# Sequence changes in a nanobody against a lipocalin-like domain-containing protein from Ignavibacteria

The target is a lipocalin-like domain-containing protein from Ignavibacteria.

Target sequence: MNCFNSYFFLFLIFIAGNITAQSESSFNANFDLSRVEGVWIIDLRPTPDSEPYLKEFVIENIEGNSFSGIFYDTDFENGSFNLSWDKLYFAFTTKDASNTYFHSGYVEEEIMYGISFSPERSFTAPWRGKKND

The binder is a nanobody, numbered here sequentially along the chain shown.

Starting nanobody: QVQLQESGGGLVQAGGSLRLSCAVSGISISVLQMYWYRQAPGKQRELVAIINPYGITKYADSAKGRFTISRDNTKNTVYLQMDNLKPEDTAVYYCNALYGMKDYWGQGTQVTVSS

Predicted structure:
């Protein structure tokens, strides 16, 4: 009796022989954070039809699941990764003299996908980024 | 290079009306979310009205039903029509443009509502 299926904490089921057809909910803890650290070029265009509006998102000081950096010339220290999923998810906030913004997103296949949000301003804006290597 | 210039403020009796204008240069407002804010003496600046590039509007509770934000993309200008003005509407009114999370501010225009 050696056929035992196993599955991941999402929707995984252990399979016989320790061979698993893992879903996207499998343990995917093999993120290379050194490749995430550094400068990402992000496009903050105001509408899909606007010309590109390229800015920097700098990820630095990665310690465990925490990070700090610079987003569009604004420093932040409260970045948080979630490494338990099939993509590298992140969230942080920025605050300038007038406004606070909440940012979240994920990295998939060398592309960063983000969304920025300010509830008081009725402002929601998606954006994409690519590593500046 | 981006500049916002408010105009249309002044002294008005309670119950009266004013129309503020915000002329924008250096970028087209057609792609911008535009705002009116105000700041009364001794108070924090507060949001009054929002208009997005598609013409969808939102108002602070204090302005709803009395104020109307609008845009004229051909004149690159945003307006705030203020009706049934009250003394508590006395403030400096600021135009604000949001471009890719960068805020551009005008210098403000004074609105004074006498009782």
């Amino acid at each position: 009796m050696n056929c035992f299926n196993s599955y991941f904490f999402l929707f995984l089921i252990f399979i016989a022989g320790n061979i698993t057809a893992q879903s996207e909910s499998s343990f995917n803890a093999n993120f290379d954070l050194s490749r995430v650290e550094g400068v990402w070029i992000i496009d903050l265009r105001p509408t899909p039809d606007s010309e590109p509006y390229l800015k920097e998102f700098v990820i630095e000081n990665i310690e465990g699941n925490s990070f700090s950096g610079i987003f569009y010339d604004t420093d932040f220290e409260n970045g948080s990764f979630n490494l338990s999923w099939d993509k590298l998810y992140f969230a942080f906030t920025t605050k300038d003299a007038s406004n606070t913004y909440f940012h979240s997103g994920y990295v998939e296949e060398e592309i960063m996908y983000g969304i920025s949000f300010s509830p008081e301003r009725s402002f929601t804006a998606p954006w994409r980024g690519k590593k500046n290597d | 290079q981006v500049q916002l210039q408010e105009s249309g403020g002044g002294l008005v009796q309670a119950g009266g009306s004013l129309r503020l204008s915000c002329a924008v240069s250096g970028i087209s407002i057609s792609v911008l979310q535009m705002y009116w804010y105000r700041q009364a003496p001794g108070k924090q600046r507060e949001l009054v009205a929002i208009i997005n590039p598609y013409g969808i509007t939102k108002y602070a509770d204090s302005a709803k039903g009395r104020f109307t934000i609008s845009r004229d993309n051909t004149k690159n200008t945003v307006y705030l029509q203020m009706d049934n003005l009250k003394p508590e509407d006395t403030a400096v009114y600021y135009c604000n443009a949001l471009y890719g999370m960068k805020d551009y501010w005008g210098q403000g225009t004074q609105v004074t509502v006498s009782s």

The structures are computed models, and whether a change helps, hurts or leaves binding alone is likewise a computed judgement, not a measurement.

1. The first variant carries two substitutions: methionine in place of Tyr35 in CDR1, and aspartate in place of Tyr99 in CDR3. In the starting design, the Tyr35 side chain hydrogen-bonds to the backbone of the target's Arg121 and packs against that residue, while Tyr99 lies against target residues Pro46 and Tyr53. It is this pair whose consequences for binding are reported here: predicted binding worsens by a large margin. Neither new side chain can be placed reliably in the model, so there are no new contacts to read. Both changes remove an aromatic ring, and aspartate adds a charge where Tyr99 met a proline and a tyrosine, which probably hurts; the two effects cannot be separated. The starting design remains the working design.

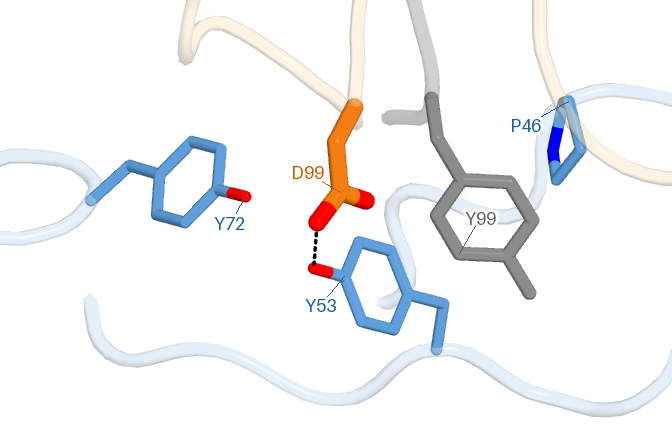
Aspartate in place of Tyr99, with target residues Pro46, Tyr53 and Tyr72; the old side chain is gray, the new one orange and the target's residues blue. These views use one predicted model apiece and draw its polar contacts as dashes; the discussion ignores those that don't recur across predictions.

2. The next variant has arginine in place of Tyr99, the CDR3 residue that rests on the target's Pro46 and Tyr53. Its affinity for the target is estimated to be higher than that of the working design, by a clear but not dramatic step. Arg99 stays against Tyr53 but no longer reaches Pro46. Elsewhere, the binder's Ile50 loses its packing on Arg121 and Met101 loses its packing on Tyr72. The modelled contacts shrink, if anything, so they do not explain the gain. Arg99 is carried forward.

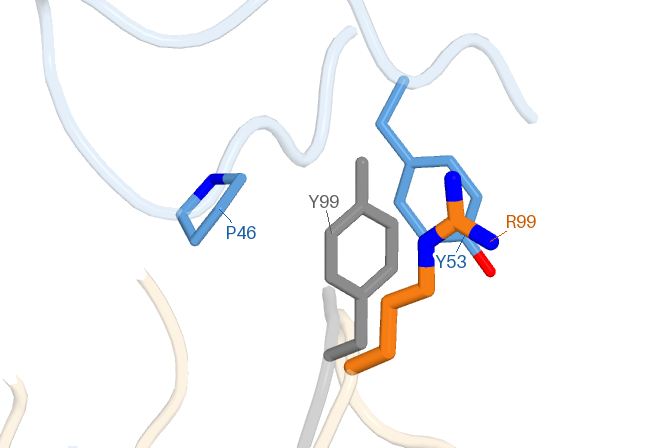
Arginine in place of Tyr99, with target residues Pro46 and Tyr53.

3. Two CDR3 substitutions come together here: valine in place of Leu98 and glycine in place of Asp103. Leu98 packs on the target's Phe123. Asp103 forms a salt bridge with the target's Arg121 and a hydrogen bond with its Asn99, though it also sits near the like-charged Asp96. The double variant is thought to leave this binder far less able to bind the target. The model gives no dependable placement for either new residue. A likely reason is that glycine has no charge to offer Arg121, but the smaller valine may contribute too, and the pair does not show how much. The working design is unchanged.

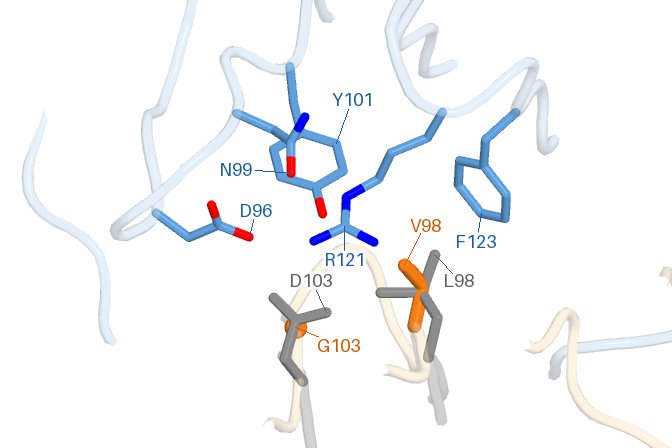
Valine in place of Leu98 and glycine in place of Asp103, with target residues Asp96, Asn99, Tyr101, Arg121 and Phe123.

4. This variant has isoleucine in place of Gly100, at the tip of CDR3. Gly100 lies close to the target's Leu44, Tyr53, Tyr72 and Phe123 but, having no side chain, makes little of them. The mutant should bind the target about as avidly as the working design does. Ile100 packs on Leu44, Tyr72 and Phe123, the backbone of Arg99 gains a hydrogen bond to Tyr72, and the binder's Tyr54 reaches Thr47. Met101, however, gives up Leu44, Ser116 and Phe123 and picks up only Tyr72. The new nonpolar contacts seem to be offset by those Met101 loses. Gly100 stays in the working design.

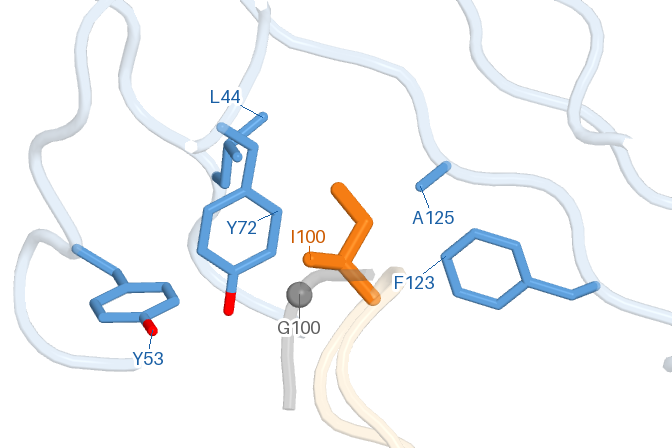
Isoleucine in place of Gly100, with target residues Leu44, Tyr53, Tyr72, Phe123 and Ala125.

5. Here tryptophan stands in place of Asn96, a CDR3 residue that hydrogen-bonds to the target's Arg121. In this variant, the binder's hold on the target is predicted to be weaker. Trp96 packs on Arg121 instead of hydrogen-bonding to it. The binder's Tyr37 also loses its hydrogen bond to Arg121, Asp103 loses the one to Asn99, and Val31 comes away from Pro46. New packing by Pro53 and Tyr54 on Thr47, and by Tyr54 on Pro48, does not appear to compensate. The likely cost is polar: Arg121 trades hydrogen bonds for the face of a bulky ring. Asn96 is retained.

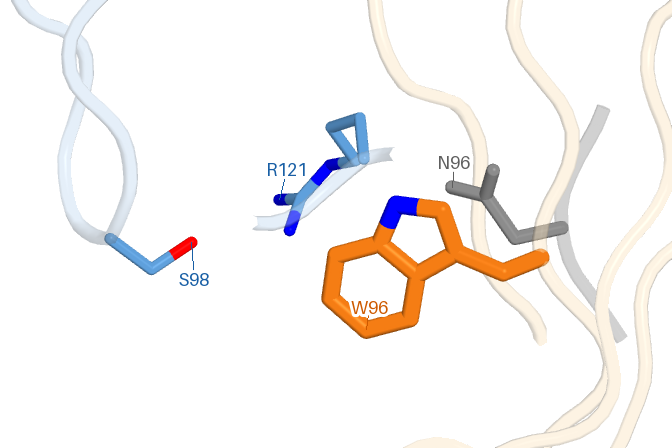
Tryptophan in place of Asn96, with target residues Ser98 and Arg121.

6. Two substitutions are made together: leucine in place of Val31 in CDR1, and phenylalanine in place of Gly100 in CDR3. Val31 packs on the target's Pro46; Gly100 still sits beside Leu44, Tyr53, Tyr72 and Phe123 with little contact. With the working design as the baseline, this pair is predicted to raise affinity for the target by a large margin. Leu31 keeps the contact with Pro46. Phe100 packs on Leu44, Phe71, Tyr72, Ser116, Phe123, Ala125 and Trp127, while Met101 again gives up Leu44, Ser116 and Phe123 and gains Tyr72. A large aromatic side chain among mostly nonpolar and aromatic residues is a plausible source of the gain, although neither change is tested alone. Leu31 and Phe100 both join the working design.

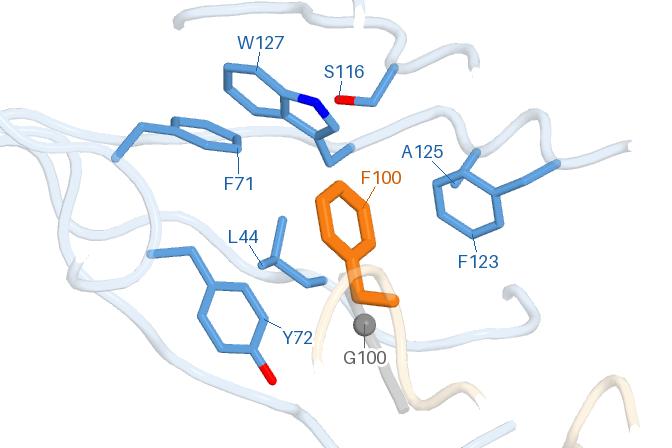
Phenylalanine in place of Gly100, with target residues Leu44, Phe71, Tyr72, Ser116, Phe123, Ala125 and Trp127.

7. This variant has isoleucine in place of Pro53 in CDR2, a residue with no steady contact with the target. It is a single substitution whose consequences for binding are reported here: predicted binding improves, though less than in the previous step. Ile53 now packs on the target's Pro46, and the neighboring Tyr54 packs on Thr47. The extra nonpolar contact probably helps. Ile53 is carried forward.

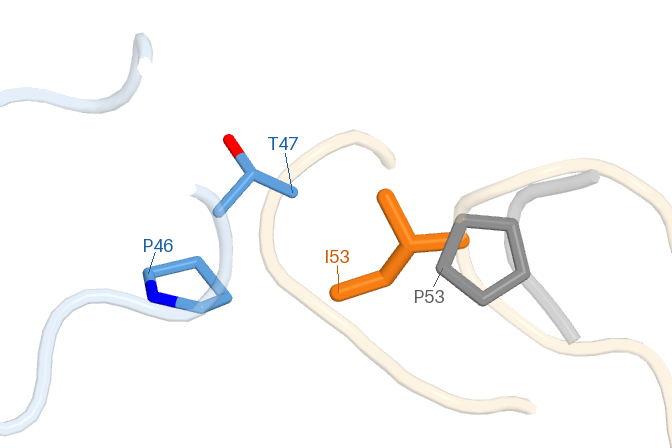
Isoleucine in place of Pro53, with target residues Pro46 and Thr47.

8. Tryptophan in place of Asn96 is tried again, now alongside Leu31, Ile53, Arg99 and Phe100. Asn96 still hydrogen-bonds to the target's Arg121. The variant's affinity for the target is estimated to be lower than that of the working design. As before, Trp96 packs on Arg121 and Tyr37 loses its hydrogen bond to that residue; Leu31 also leaves Pro46, while the backbone of Phe100 gains a hydrogen bond to Tyr101. The same inference holds in this new setting: packing seems a poor substitute for the polar contacts to Arg121. Asn96 stays.

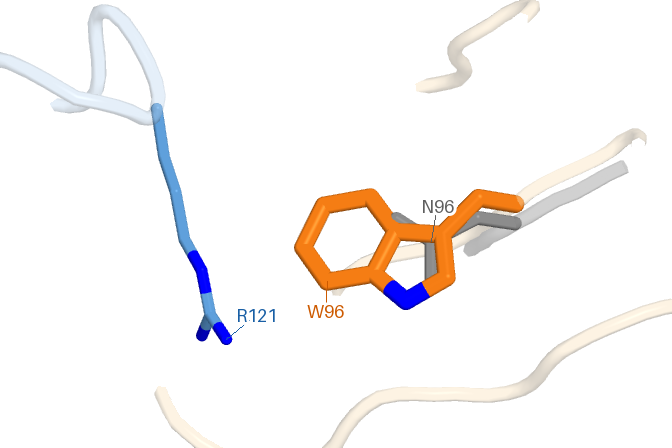
Tryptophan in place of Asn96, with target residue Arg121.

9. The next variant has asparagine in place of Phe100, whose ring touches Leu44, Phe71, Tyr72, Ser116, Phe123, Ala125 and Trp127 on the target. It is thought to leave this binder far less able to bind the target. The Asn100 side chain hydrogen-bonds to the backbone of Leu44 and packs on Leu44 and Tyr53. Met101 moves back onto Leu44, Ser116 and Phe123, but Ile53 loses Pro46 and Tyr54 loses Thr47. A small polar side chain probably cannot replace the nonpolar contact of the ring. Phe100 is kept.

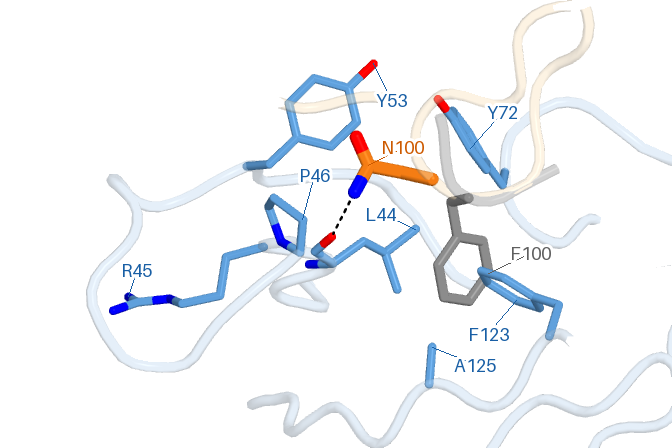
Asparagine in place of Phe100, with target residues Leu44, Arg45, Pro46, Tyr53, Tyr72, Phe123 and Ala125.

10. Valine in place of Ile53 is combined with tyrosine in place of Arg99. Ile53 packs on the target's Pro46; Arg99 packs on Tyr53, and its backbone hydrogen-bonds to Tyr72. The double mutant should bind the target less avidly than the working design. Val53 packs on Thr47 rather than Pro46. Tyr99 covers both Pro46 and Tyr53, but the backbone hydrogen bond to Tyr72 is gone. That lost bond may matter, as may the smaller side chain at position 53; the pair leaves their shares open. Ile53 and Arg99 both remain.

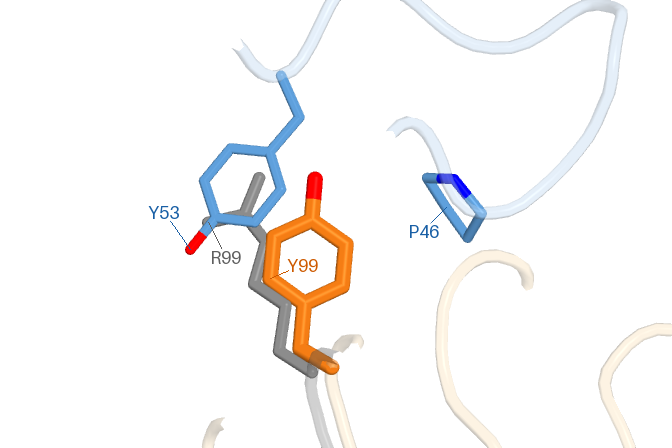
Tyrosine in place of Arg99, with target residues Pro46 and Tyr53.

11. Here proline replaces Lys102, a CDR3 residue that packs on the target's Tyr72. In this variant, the binder's hold on the target is predicted to be much weaker. Pro102 still packs on Tyr72, Tyr35 gains a hydrogen bond to Arg121, and Ile53 gains packing on Thr47; the one listed loss is the backbone hydrogen bond from Arg99 to Tyr72. These contacts alone do not account for so large a drop. Proline's rigidity may disturb the shape of CDR3. Lys102 stays.

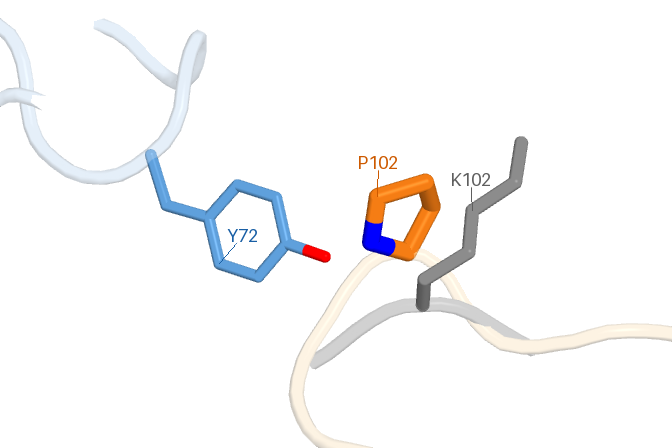
Proline in place of Lys102, with target residue Tyr72.

12. Lysine in place of Leu31 is paired with isoleucine in place of Arg99. Leu31 packs on the target's Pro46, and Arg99 has its contact with Tyr53 and its backbone hydrogen bond to Tyr72. With the working design as the baseline, the pair is predicted to lower affinity for the target. Lys31 packs on Pro46 and Thr47 and forms a salt bridge with Asp49. Ile99 keeps Tyr53 but not the bond to Tyr72, and Ile53 and Tyr54 lose their packing on Pro46 and Thr47. The new salt bridge evidently does not outweigh the losses, whichever substitution causes them. Leu31 and Arg99 are retained.

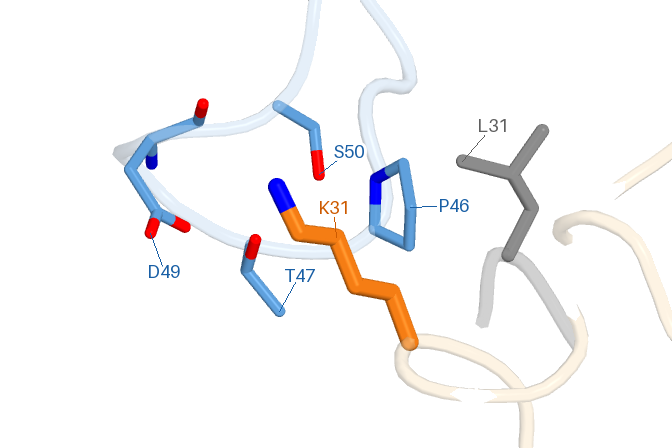
Lysine in place of Leu31, with target residues Pro46, Thr47, Asp49 and Ser50.

13. This variant has arginine in place of Phe100, the ring set among Leu44, Phe71, Tyr72, Ser116, Phe123, Ala125 and Trp127. It is a single substitution whose consequences for binding are reported here: predicted binding worsens by a large margin. The Arg100 side chain hydrogen-bonds to the backbone of Leu44 and packs on Leu44, Pro46, Tyr53 and Tyr72. Met101 regains Ser116 and Phe123, while Ile53 and Tyr54 lose Pro46 and Thr47. Arginine is long enough to make many contacts, so its charge is the likelier problem in these largely nonpolar surroundings. Phe100 stays.

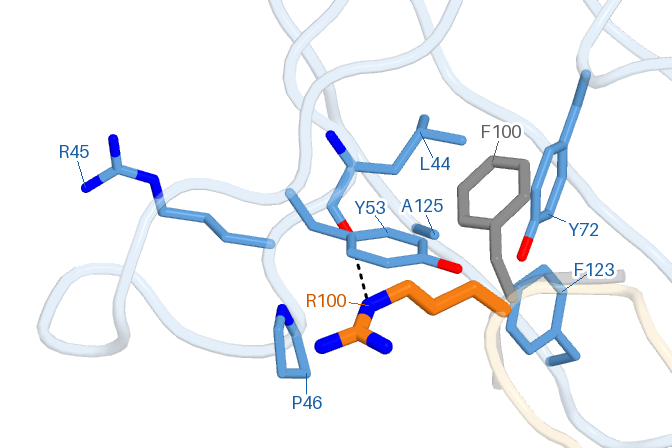
Arginine in place of Phe100, with target residues Leu44, Arg45, Pro46, Tyr53, Tyr72, Phe123 and Ala125.

14. Tyrosine in place of Ile50 in CDR2 is combined with tryptophan in place of Asp103 in CDR3. Ile50 has only slight contact with the target's Arg121 and Ser122; Asp103 forms a salt bridge with Arg121 while lying near Asp96. The variant's affinity for the target is estimated to be far lower than that of the working design. Tyr50 packs on Ser122, and Trp103 packs on and hydrogen-bonds to Asp96. The salt bridge disappears, as do the hydrogen bonds from Tyr37 to Arg121 and from Lys58 to Ser122. Losing the negative charge opposite Arg121 is a likely cause, though Tyr50 may share in it. Both original residues stay.

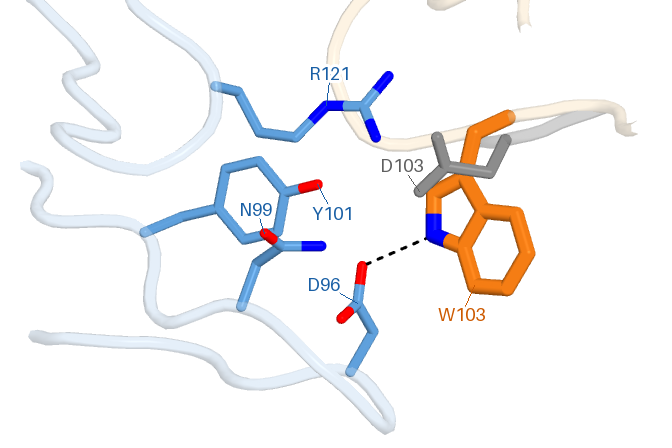
Tryptophan in place of Asp103, with target residues Asp96, Asn99, Tyr101 and Arg121.

15. Phenylalanine in place of Met101 is next. Met101 packs on the target's Phe71, Tyr72 and Tyr101. The variant is thought to leave this binder about as able to bind the target as before. Phe101 keeps all three contacts and adds Thr74, Thr94 and His103, and Ile53 gains Thr47. The added contacts bring no clear predicted benefit, and the model does not show why; both side chains are large and nonpolar, which may be what the site needs. Met101 remains in the working design.

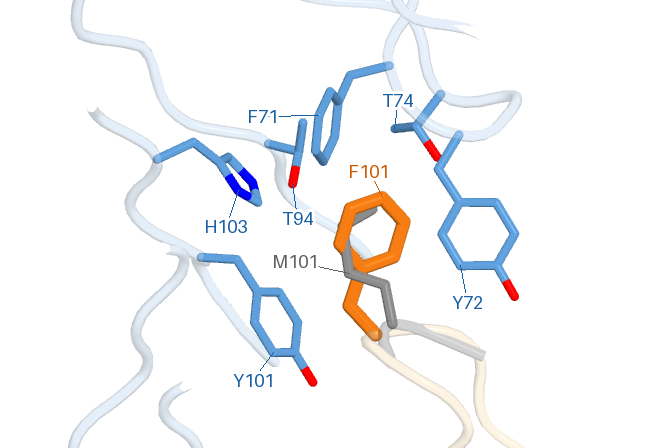
Phenylalanine in place of Met101, with target residues Phe71, Tyr72, Thr74, Thr94, Tyr101 and His103.

16. Tryptophan in place of Tyr35 is paired with aspartate in place of Leu98. The Tyr35 side chain hydrogen-bonds to the backbone of the target's Arg121 and packs on that residue; Leu98 packs on Arg121 and Phe123. The double mutant should bind the target far less avidly than the working design. Trp35 keeps only the packing. Asp98 forms a salt bridge with Arg121 but leaves Phe123, Asp103 loses its own salt bridge, and Gln33 loses its hydrogen bond to the backbone of Ser122. The new charge seems to replace an existing ionic contact rather than add one, at the expense of nonpolar packing. Tyr35 and Leu98 stay.

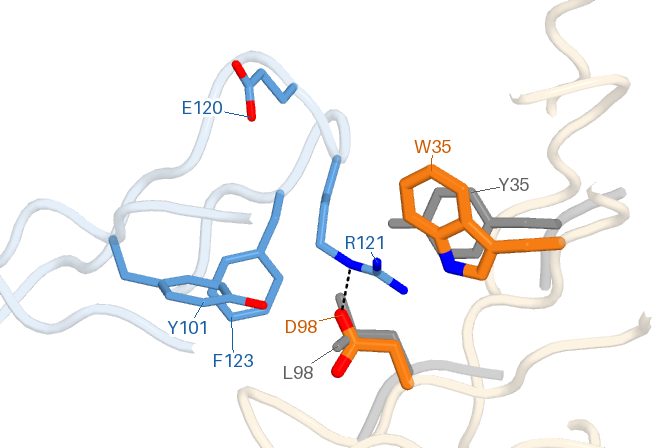
Tryptophan in place of Tyr35 and aspartate in place of Leu98, with target residues Tyr101, Glu120, Arg121 and Phe123.

The best design overall is therefore the one reached with isoleucine at position 53. It differs from the starting nanobody by Leu31, Ile53, Arg99 and Phe100, and is predicted to bind far better.

Final nanobody: QVQLQESGGGLVQAGGSLRLSCAVSGISISLLQMYWYRQAPGKQRELVAIINIYGITKYADSAKGRFTISRDNTKNTVYLQMDNLKPEDTAVYYCNALRFMKDYWGQGTQVTVSS

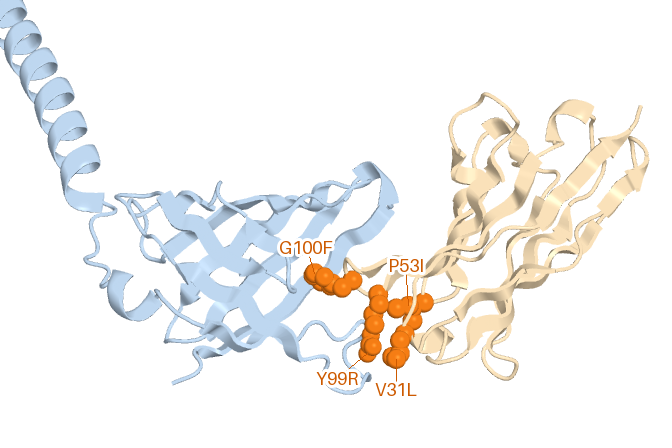
The whole final complex, with the target pale blue, the binder pale orange and the side chains that differ from the start shown as orange spheres.

What this target wants, as far as the predictions show, is a nonpolar CDR3 tip beside a polar, negatively charged grip on Arg121. Position 100 matters most clearly: the predictions favor phenylalanine, packed among Leu44, Phe71, Tyr72, Phe123, Ala125 and Trp127, and disfavor asparagine and arginine there. Isoleucine, tried only in an earlier design, did no better than glycine. Next to it, position 101 accepts either methionine or phenylalanine.

Around Arg121, the predictions favor keeping Asn96, since tryptophan lowers predicted binding in two different designs. They also favor Asp103, Tyr35 and Leu98, though every change at these three came paired with another, so their separate weights are uncertain. Gln33, Tyr37 and Lys58 add polar contacts to Arg121 or Ser122 in the model but were never varied.

Near Pro46 and Thr47, a nonpolar side chain suits position 53, where isoleucine improves on proline. Leucine at 31 fits the same pattern, but it arrived together with Phe100. At position 99, arginine is favored over tyrosine for reasons the contacts leave unclear. The predictions advise against proline at 102, against polar or charged side chains at the CDR3 tip, and against giving up the negative charge that faces Arg121.